The target is a pentapeptide repeat-containing protein from Bordetella genomosp. 10.

Target sequence: MVTPMREDTVIKSVSIPTIAGVRRPRVAFPTGIFYEADAIGCGLEILAAKGTKLVGLDLHDQDLASLELDGIRLQGASLVGANLAGARLRKATFKHCDLRGVTLTASDMHGAHFEDCDLTAANLPDDAETVAEFVRCNIDGVSEHASQVQ

Starting minibinder sequence: GKFETLEIHVEATGKTYYLKIDLSLSLVERLDKVAEFLREEIGIDFEDLESQTQLNFAIALSKMQ

Modelled complex:
Amino acid sequence: MVTPMREDTVIKSVSIPTIAGVRRPRVAFPTGIFYEADAIGCGLEILAAKGTKLVGLDLHDQDLASLELDGIRLQGASLVGANLAGARLRKATFKHCDLRGVTLTASDMHGAHFEDCDLTAANLPDDAETVAEFVRCNIDGVSEHASQVQ
Amino acid sequence: GKFETLEIHVEATGKTYYLKIDLSLSLVERLDKVAEFLREEIGIDFEDLESQTQLNFAIALSKMQ
């Protein structure tokens, strides 16, 4: 019996890499079976809901707009140029993250914590400094539209 | 219910495992089943995996139909 090239029989595969090696994690695909389009955003929503601490992810230039990421815990991630417009980020934590040029307009950041992050040239929502905490962050070139404090 | 099979390959041992996932479970519940399987059958704590591997599991589970 030959497995169809379509979705009516689907095997999802994940490889757990060698701990001692320098190999990057890979998603193993069964021969002759293709997964649907990239679902990075959906995966992040699941891990945010679980409260998983995520270290060293490369999310540069990713379109993460409007995602439900409350409580997401990111450390040492690259989000350079990523789009988080309209994302839900209540109580999210970002530590040692590269957020240069990130778009956070219209995001909900109530209770979010940014620590030791590079936010150079980021676009922040109007209420960012009121609702979120920023500790030792680089804010050079951040959009002035986001700050309405007198 | 409906089930789909998750294939889990462990590079360090070269072993491949198969876990049936009940598709009536929520995505978070599916991930809990993966974590349970890893601990019980393979001896791996999901929380000790590299974050990209954790994400790869989440992506695989979200694509099940």

All structures and outcomes here were computed, and none was confirmed by experiment.

The first round changed the binder's histidine 9 to lysine, and predicted binding held level. Both residues, in the binder's first strand, lay against the target's Ser15 and made backbone hydrogen bonds with Val14 and Ile16. Such bonds need no particular side chain, which probably explains the tolerance. The starting sequence remained the working design.

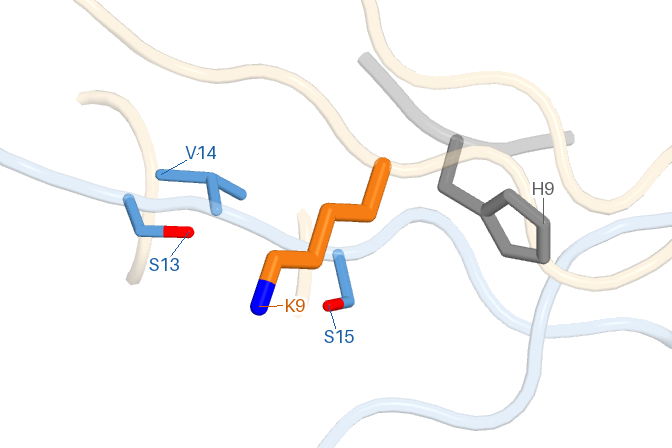
Histidine 9 to lysine beside target Ser13, Val14 and Ser15, with the old side chain gray, the new one orange and target residues blue. Dashes in these pictures mark polar contacts in a single prediction; the text counts only contacts that most of the models share.

Round 2 combined histidine 9 to glycine with leucine 55 to glutamate. Predicted binding was far weaker, and both edits were dropped. The variant had no reliable placement on the target, so its contacts could not be read. Leu55, in the second helix, had nestled among the target's Gly43, Leu44, Leu47 and Leu57, where a charge would be costly to bury. Glycine may also have loosened the strand.

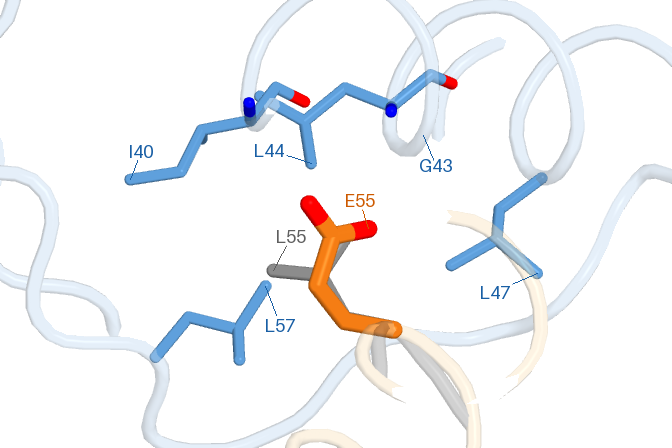
Leucine 55 to glutamate, laid onto the earlier pose, with target Ile40, Gly43, Leu44, Leu47 and Leu57.

In round 3, leucine 27 to proline was predicted to boost binding and entered the working design. Both residues touched the target's Ile46, while elsewhere the binder's Lys63 gained a salt bridge to the target's Asp38. Proline often suits the beginning of a helix, and here in the first helix it may have subtly adjusted how the binder sat. The local contact alone did not explain the gain.

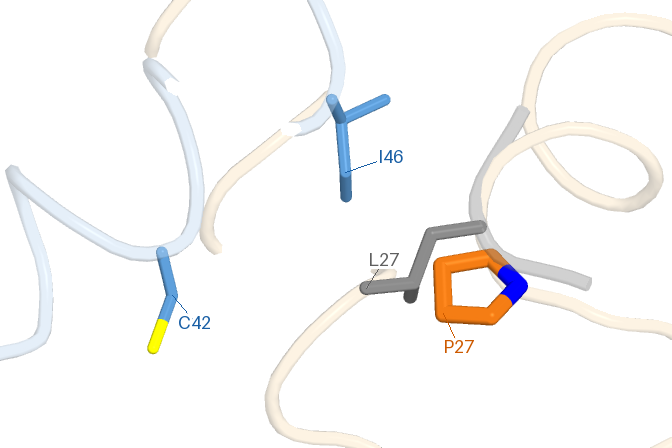
Leucine 27 to proline near target Cys42 and Ile46.

Glycine 1 to tyrosine and leucine 6 to methionine, in round 4, left predicted affinity about the same and were not kept. Position 1 had no lasting contact with the target in either form. Leu6 had rested on the target's Lys12, whereas methionine only grazed Lys12 and Val14, suggesting that close packing here mattered little.

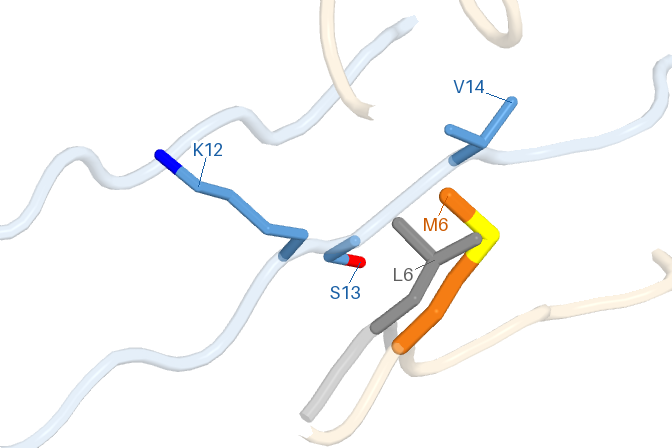
Leucine 6 to methionine beside target Lys12, Ser13 and Val14.

Round 5 changed glutamine 52 to methionine and scored level with the working design, which stayed as it was. In the second helix, glutamine had brushed the target's Leu57, and methionine settled against it more fully. That nonpolar pairing was chemically reasonable but brought no evident benefit.

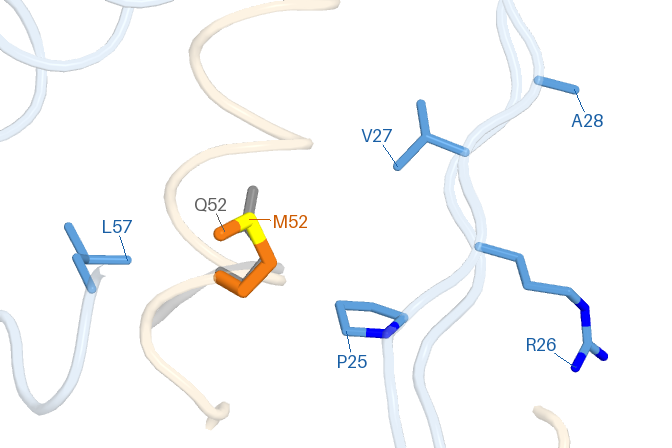
Glutamine 52 to methionine with target Pro25, Arg26, Val27, Ala28 and Leu57.

Round 6 paired glutamate 7 to glutamine with glutamine 52 to glutamate. Predicted binding hardly moved, and neither was retained. Gln7 preserved the backbone bonds to the target's Lys12 and Val14 but lost a hydrogen bond to Ser13. Glu52 exchanged a light touch on the target's Leu57 for a salt bridge with Arg26. The loss and gain may have cancelled, or both may have been minor.

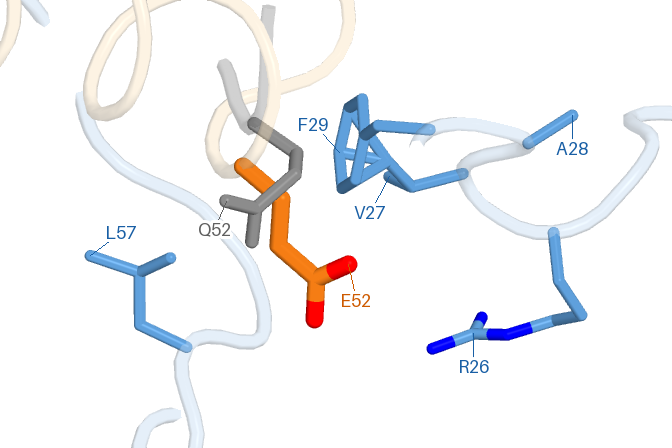
Glutamine 52 to glutamate with target Arg26, Val27, Ala28, Phe29 and Leu57.

With glutamate 47 to arginine and serine 51 to valine in round 7, predicted affinity fell sharply, and the pair was discarded. Loop position 47 skimmed the target's Thr52 with either charge. Valine still met the target's Leu54, Val55 and Leu57 but lacked serine's hydrogen bond to the Val55 backbone, and the binder's Leu55 lost touch with Leu57. The missing hydroxyl was a plausible cause, although the charge reversal could have contributed.

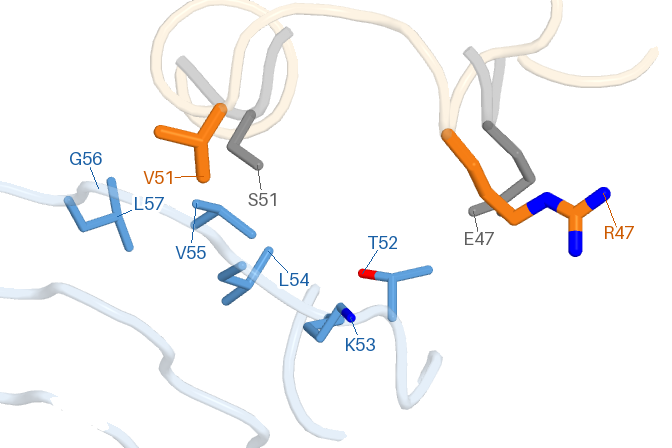
Serine 51 to valine and glutamate 47 to arginine along the target stretch from Thr52 to Leu57.

Round 8, alanine 35 to methionine with glutamine 54 to methionine, gave a better predicted binder, and both edits joined the working design. In the first helix, Met35 just reached the target's Lys50, where alanine had made no stable contact. Gln54 had only skirted the target's Leu47, Thr52, Lys53 and Leu54, while Met54 lay firmly against Leu47 and Thr52. A flexible nonpolar chain seemed to suit that surface, though neither edit was tested alone.

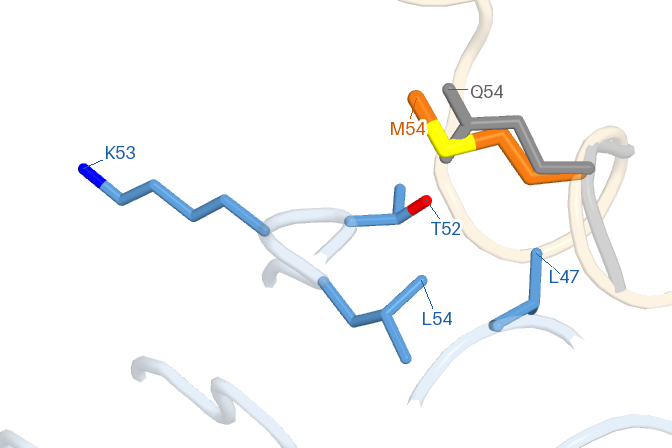
Glutamine 54 to methionine with target Leu47, Thr52, Lys53 and Leu54.

In round 9, valine 28 to tryptophan was predicted to diminish binding and was set aside. From the first helix, valine had contacted the target's Ile46 and Lys50. Tryptophan kept Lys50 but traded Ile46 for Ala49, and the binder's Ser62 parted from the target's Cys42. The large ring apparently fitted this helical face less well than the compact valine.

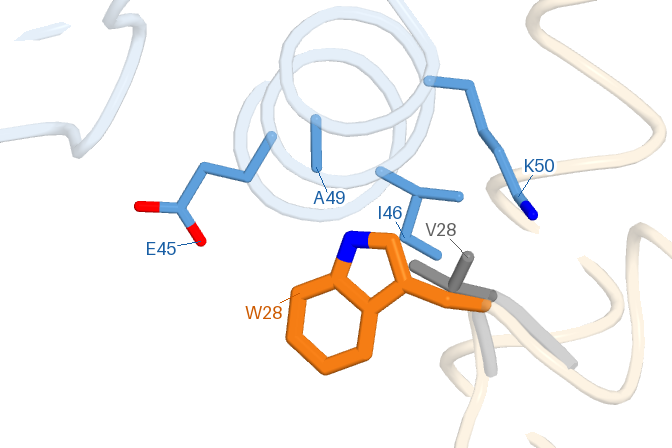
Valine 28 to tryptophan against target Glu45, Ile46, Ala49 and Lys50.

Round 10 brought leucine 31 to methionine and lysine 63 to proline. The variant scored below the working design and was not adopted. Met31 retained leucine's contact with the target's Ile46 but not with Lys50. Pro63 gave up the salt bridge to the target's Asp38 and the contact with Ala39, and may have disturbed the end of the second helix. New contacts from the binder's Glu4 and Thr5 around the target's Lys12 evidently did not compensate.

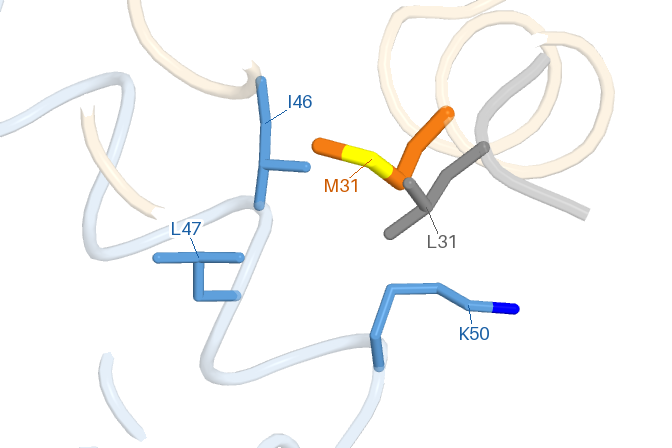
Leucine 31 to methionine with target Ile46, Leu47 and Lys50.

Threonine 5 to aspartate and asparagine 56 to isoleucine made little difference to predicted binding in round 11, and neither was carried forward. Position 5 stayed at the fringe of the target's Lys12. Ile56 leaned on the target's Val14, replacing asparagine's faint contacts with Val14, Phe29 and Tyr35. The Ser62 contact with the target's Cys42 disappeared again, so its loss did not always signal a penalty.

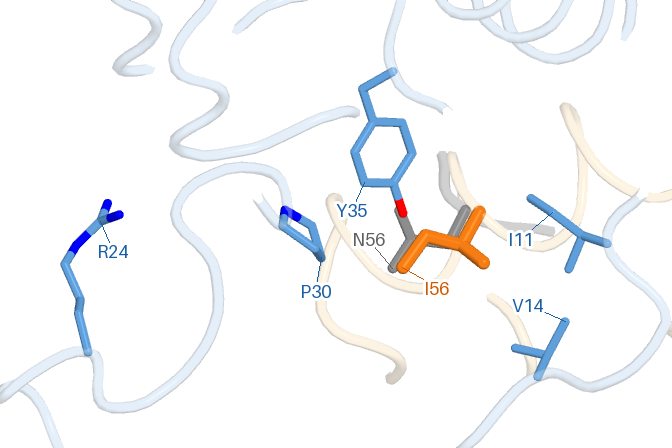
Asparagine 56 to isoleucine among target Ile11, Val14, Arg24, Pro30 and Tyr35.

Round 12 tried histidine 9 to isoleucine, with essentially unchanged predicted affinity, and histidine stayed. Isoleucine reproduced the backbone bonds to the target's Val14 and Ile16 and the contact with Ser15. Aromatic, charged and branched side chains had now all served, consistent with a position that worked mainly through its backbone.

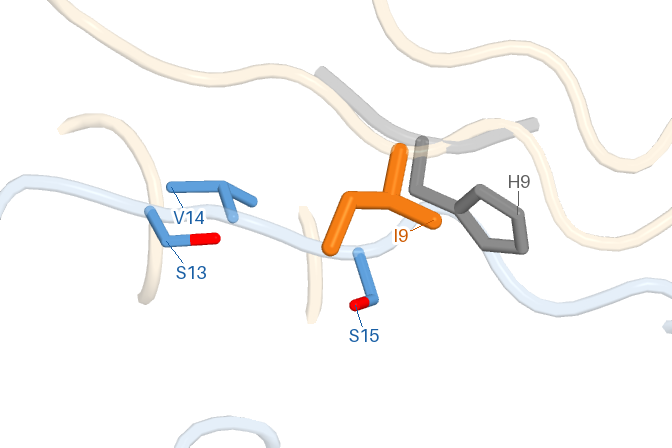
Histidine 9 to isoleucine beside target Ser13, Val14 and Ser15.

Glutamate 7 to tryptophan and isoleucine 59 to tyrosine, in round 13, made a much poorer predicted binder and were rejected. Trp7 maintained the strand pairing but lost the hydrogen bond to the target's Ser13, as Gln7 had without an overall penalty. Ile59 had sat against the target's Tyr35, Ala39 and Ile40, whereas tyrosine met Phe29 and Ala39. Poor fit at 59 seemed likely, but tryptophan's bulk could not be excluded.

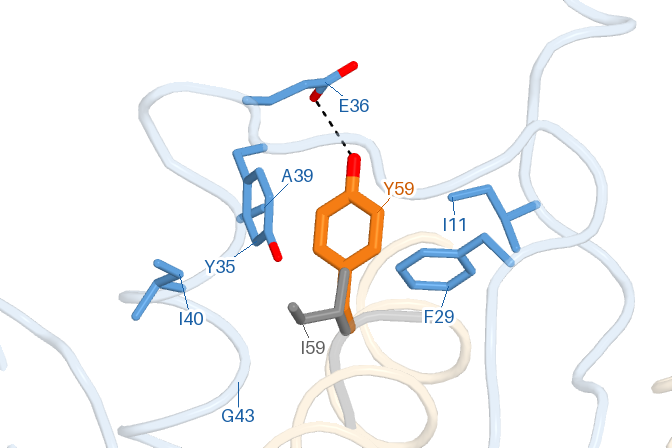
Isoleucine 59 to tyrosine with target Phe29, Tyr35, Ala39 and Ile40 among the surrounding residues.

Round 14 joined leucine 31 to phenylalanine with threonine 53 to serine. Predicted binding was much weaker, and the working design stood. Phe31 added the target's Leu47 to its partners Ile46 and Lys50, but the binder's Val28 lost Lys50 and its Phe46 lost Leu47, as though the ring had crowded them out. Ser53, lacking threonine's methyl group, only grazed the target's Ser15 and Pro17, where threonine had pressed against Ile16 and Pro17.

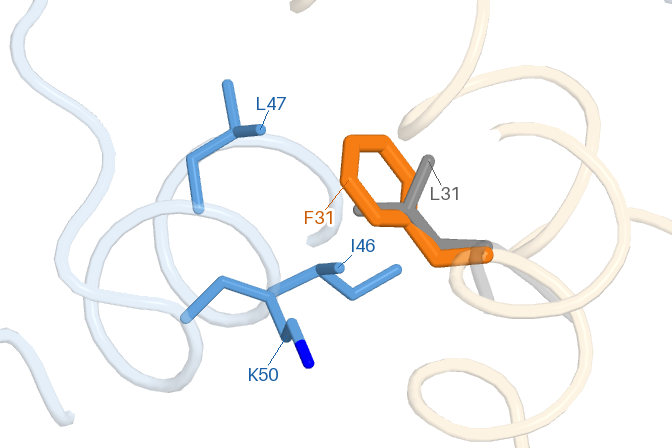
Leucine 31 to phenylalanine with target Ile46, Leu47 and Lys50.

In round 15, aspartate 32 to histidine with phenylalanine 46 to glycine scored far below the working design, and both were abandoned. Histidine made only slight contact with the target's Lys50, where aspartate had formed a salt bridge. Glycine removed the loop's aromatic contact with the target's Leu47, and the binder's Leu31 also came away from the target's Ile46. Charge pairing and nonpolar cover were lost together, so their shares were unclear.

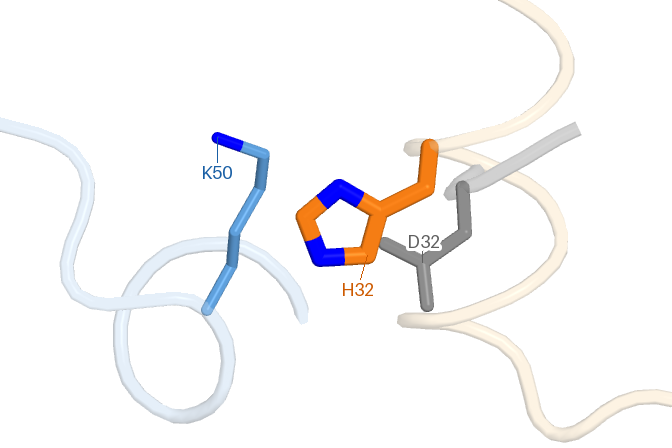
Aspartate 32 to histidine near target Lys50.

Round 16 changed glutamate 4 to alanine and glutamate 11 to histidine. Predicted affinity was about level, and the edits were left out. Ala4 lost marginal contacts with the target's Val10 and Lys12. In the loop after the strand, His11 lost glutamate's backbone bond to the target's Ile16 and its packing against Ile16 and Pro17. Both ends of the paired segment thus appeared dispensable.

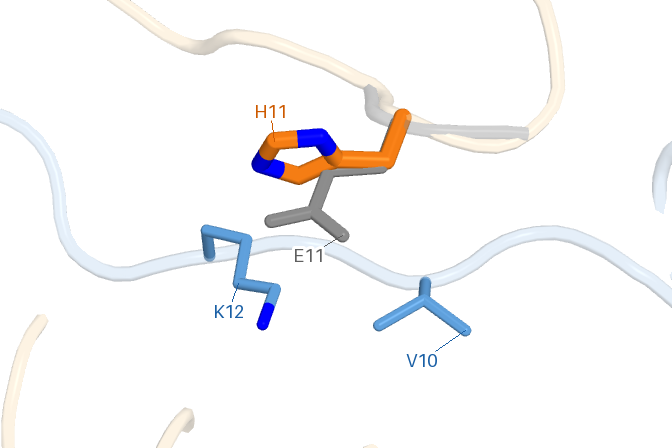
Glutamate 11 to histidine, with the old binder laid onto the new pose and target Val10 and Lys12 drawn.

Predicted affinity fell steeply in round 17, which combined threonine 53 to tyrosine with isoleucine 59 to tyrosine, and neither was kept. The binder shifted on the target. Tyr53 met the target's Ser13 instead of Ile16 and Pro17, while Tyr59 retained Tyr35 and Ala39 but lost Ile40. The binder's Leu49 and Ser51 also lost their packing against the target's Ile16 and Val55, respectively. The rings were probably too large for the original seating of the second helix.

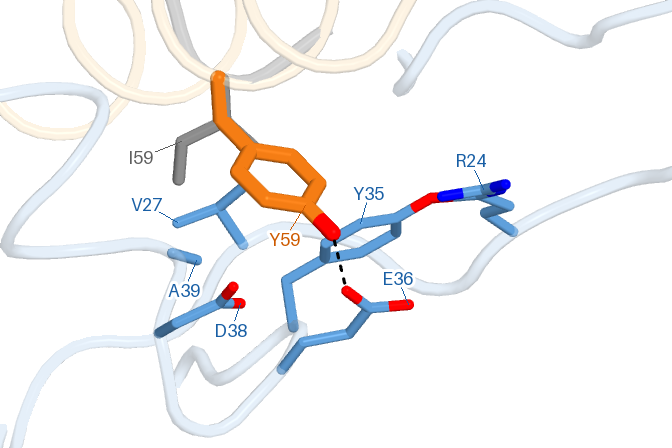
Isoleucine 59 to tyrosine, with the old binder laid onto the new pose, near target Tyr35, Glu36, Asp38 and Ala39.

Round 18, alanine 12 to isoleucine with phenylalanine 46 to isoleucine, was predicted to diminish binding and was not taken up. Neither loop isoleucine held a contact with the target. Ala12 had merely brushed the target's Thr18, but Phe46 had covered Leu47. As with glycine earlier, the replacement at 46 failed to reach that leucine, suggesting a need for phenylalanine's length.

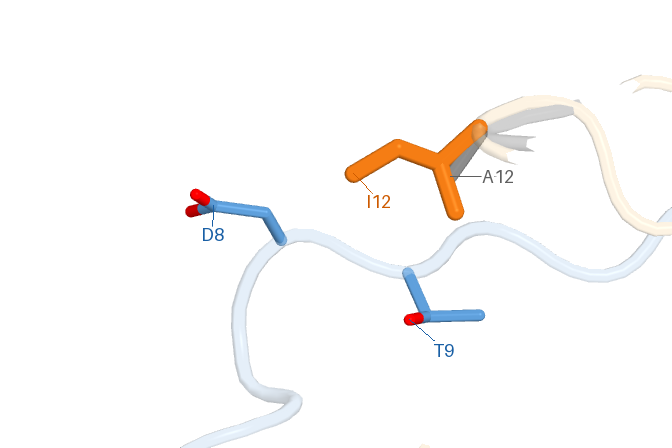
Alanine 12 to isoleucine, with the old binder laid onto the new pose and target Asp8 and Thr9 drawn.

Round 19 made the edits methionine 54 to leucine and isoleucine 59 to serine. Predicted binding was far weaker, and both were discarded. Leu54 kept the target's Leu47 but lost Thr52. Ser59 still touched the target's Tyr35 and Ala39 and added a hydrogen bond to the Ala39 backbone, yet lost Ile40. Every replacement at 59 had lost Ile40, pointing to the value of that nonpolar contact, though each came with another edit.

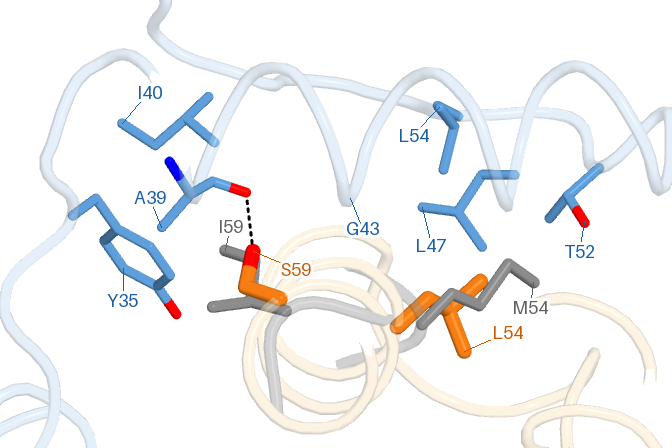
Isoleucine 59 to serine and methionine 54 to leucine with target Tyr35, Ala39, Ile40, Leu47 and Thr52.

The best design overall was the one from round 8, carrying leucine 27 to proline, alanine 35 to methionine and glutamine 54 to methionine. Its predicted binding was far stronger than that of the starting design, and its interface was modelled with confidence.

Final sequence: GKFETLEIHVEATGKTYYLKIDLSLSPVERLDKVMEFLREEIGIDFEDLESQTMLNFAIALSKMQ

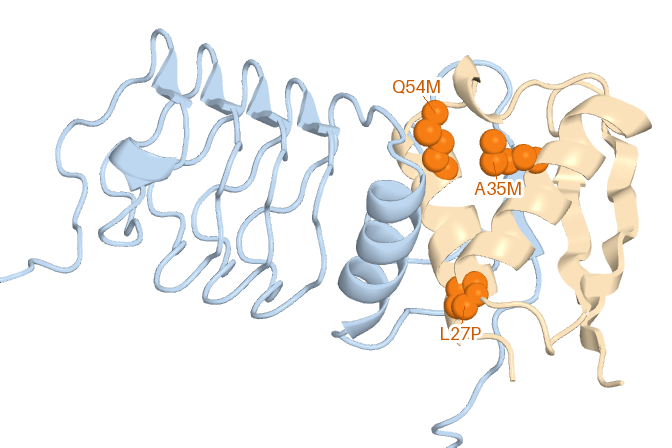
The final complex, with the target pale blue, the binder pale orange and side chains that differ from the start as orange spheres.

The predictions favored a binder that paired a strand with the target's Lys12 to Ile16 and covered the neighboring helical surface with well-fitted nonpolar side chains. The pairing ran through the backbone at binder positions 7 and 9, and position 9 accepted varied side chains. In the second helix, the favored set was threonine at 53 against the target's Ile16 and Pro17, methionine at 54 against Leu47 and Thr52, leucine at 55 against Gly43, Leu44 and Leu47, and isoleucine at 59 reaching Ile40. The binder's Phe57 and Ala58 completed this face but were never varied. Pro27, Val28 and Leu31 covered the target's Ile46, and the binder's Phe46 reached the target's Leu47.

Around that core, the favored polar contacts were the binder's Ser51 with the target's Val55 backbone, Asp32 with Lys50, and Lys63 with Asp38. Added contacts at 52 and 56 brought no net predicted gain. The predictions argued against large rings at 28, 31, 53 and 59, a charge at 55, smaller side chains at 46, 53 and 59, and removal of those polar contacts. Apart from the warning at 28, these rested on paired edits, so their individual weights remained uncertain.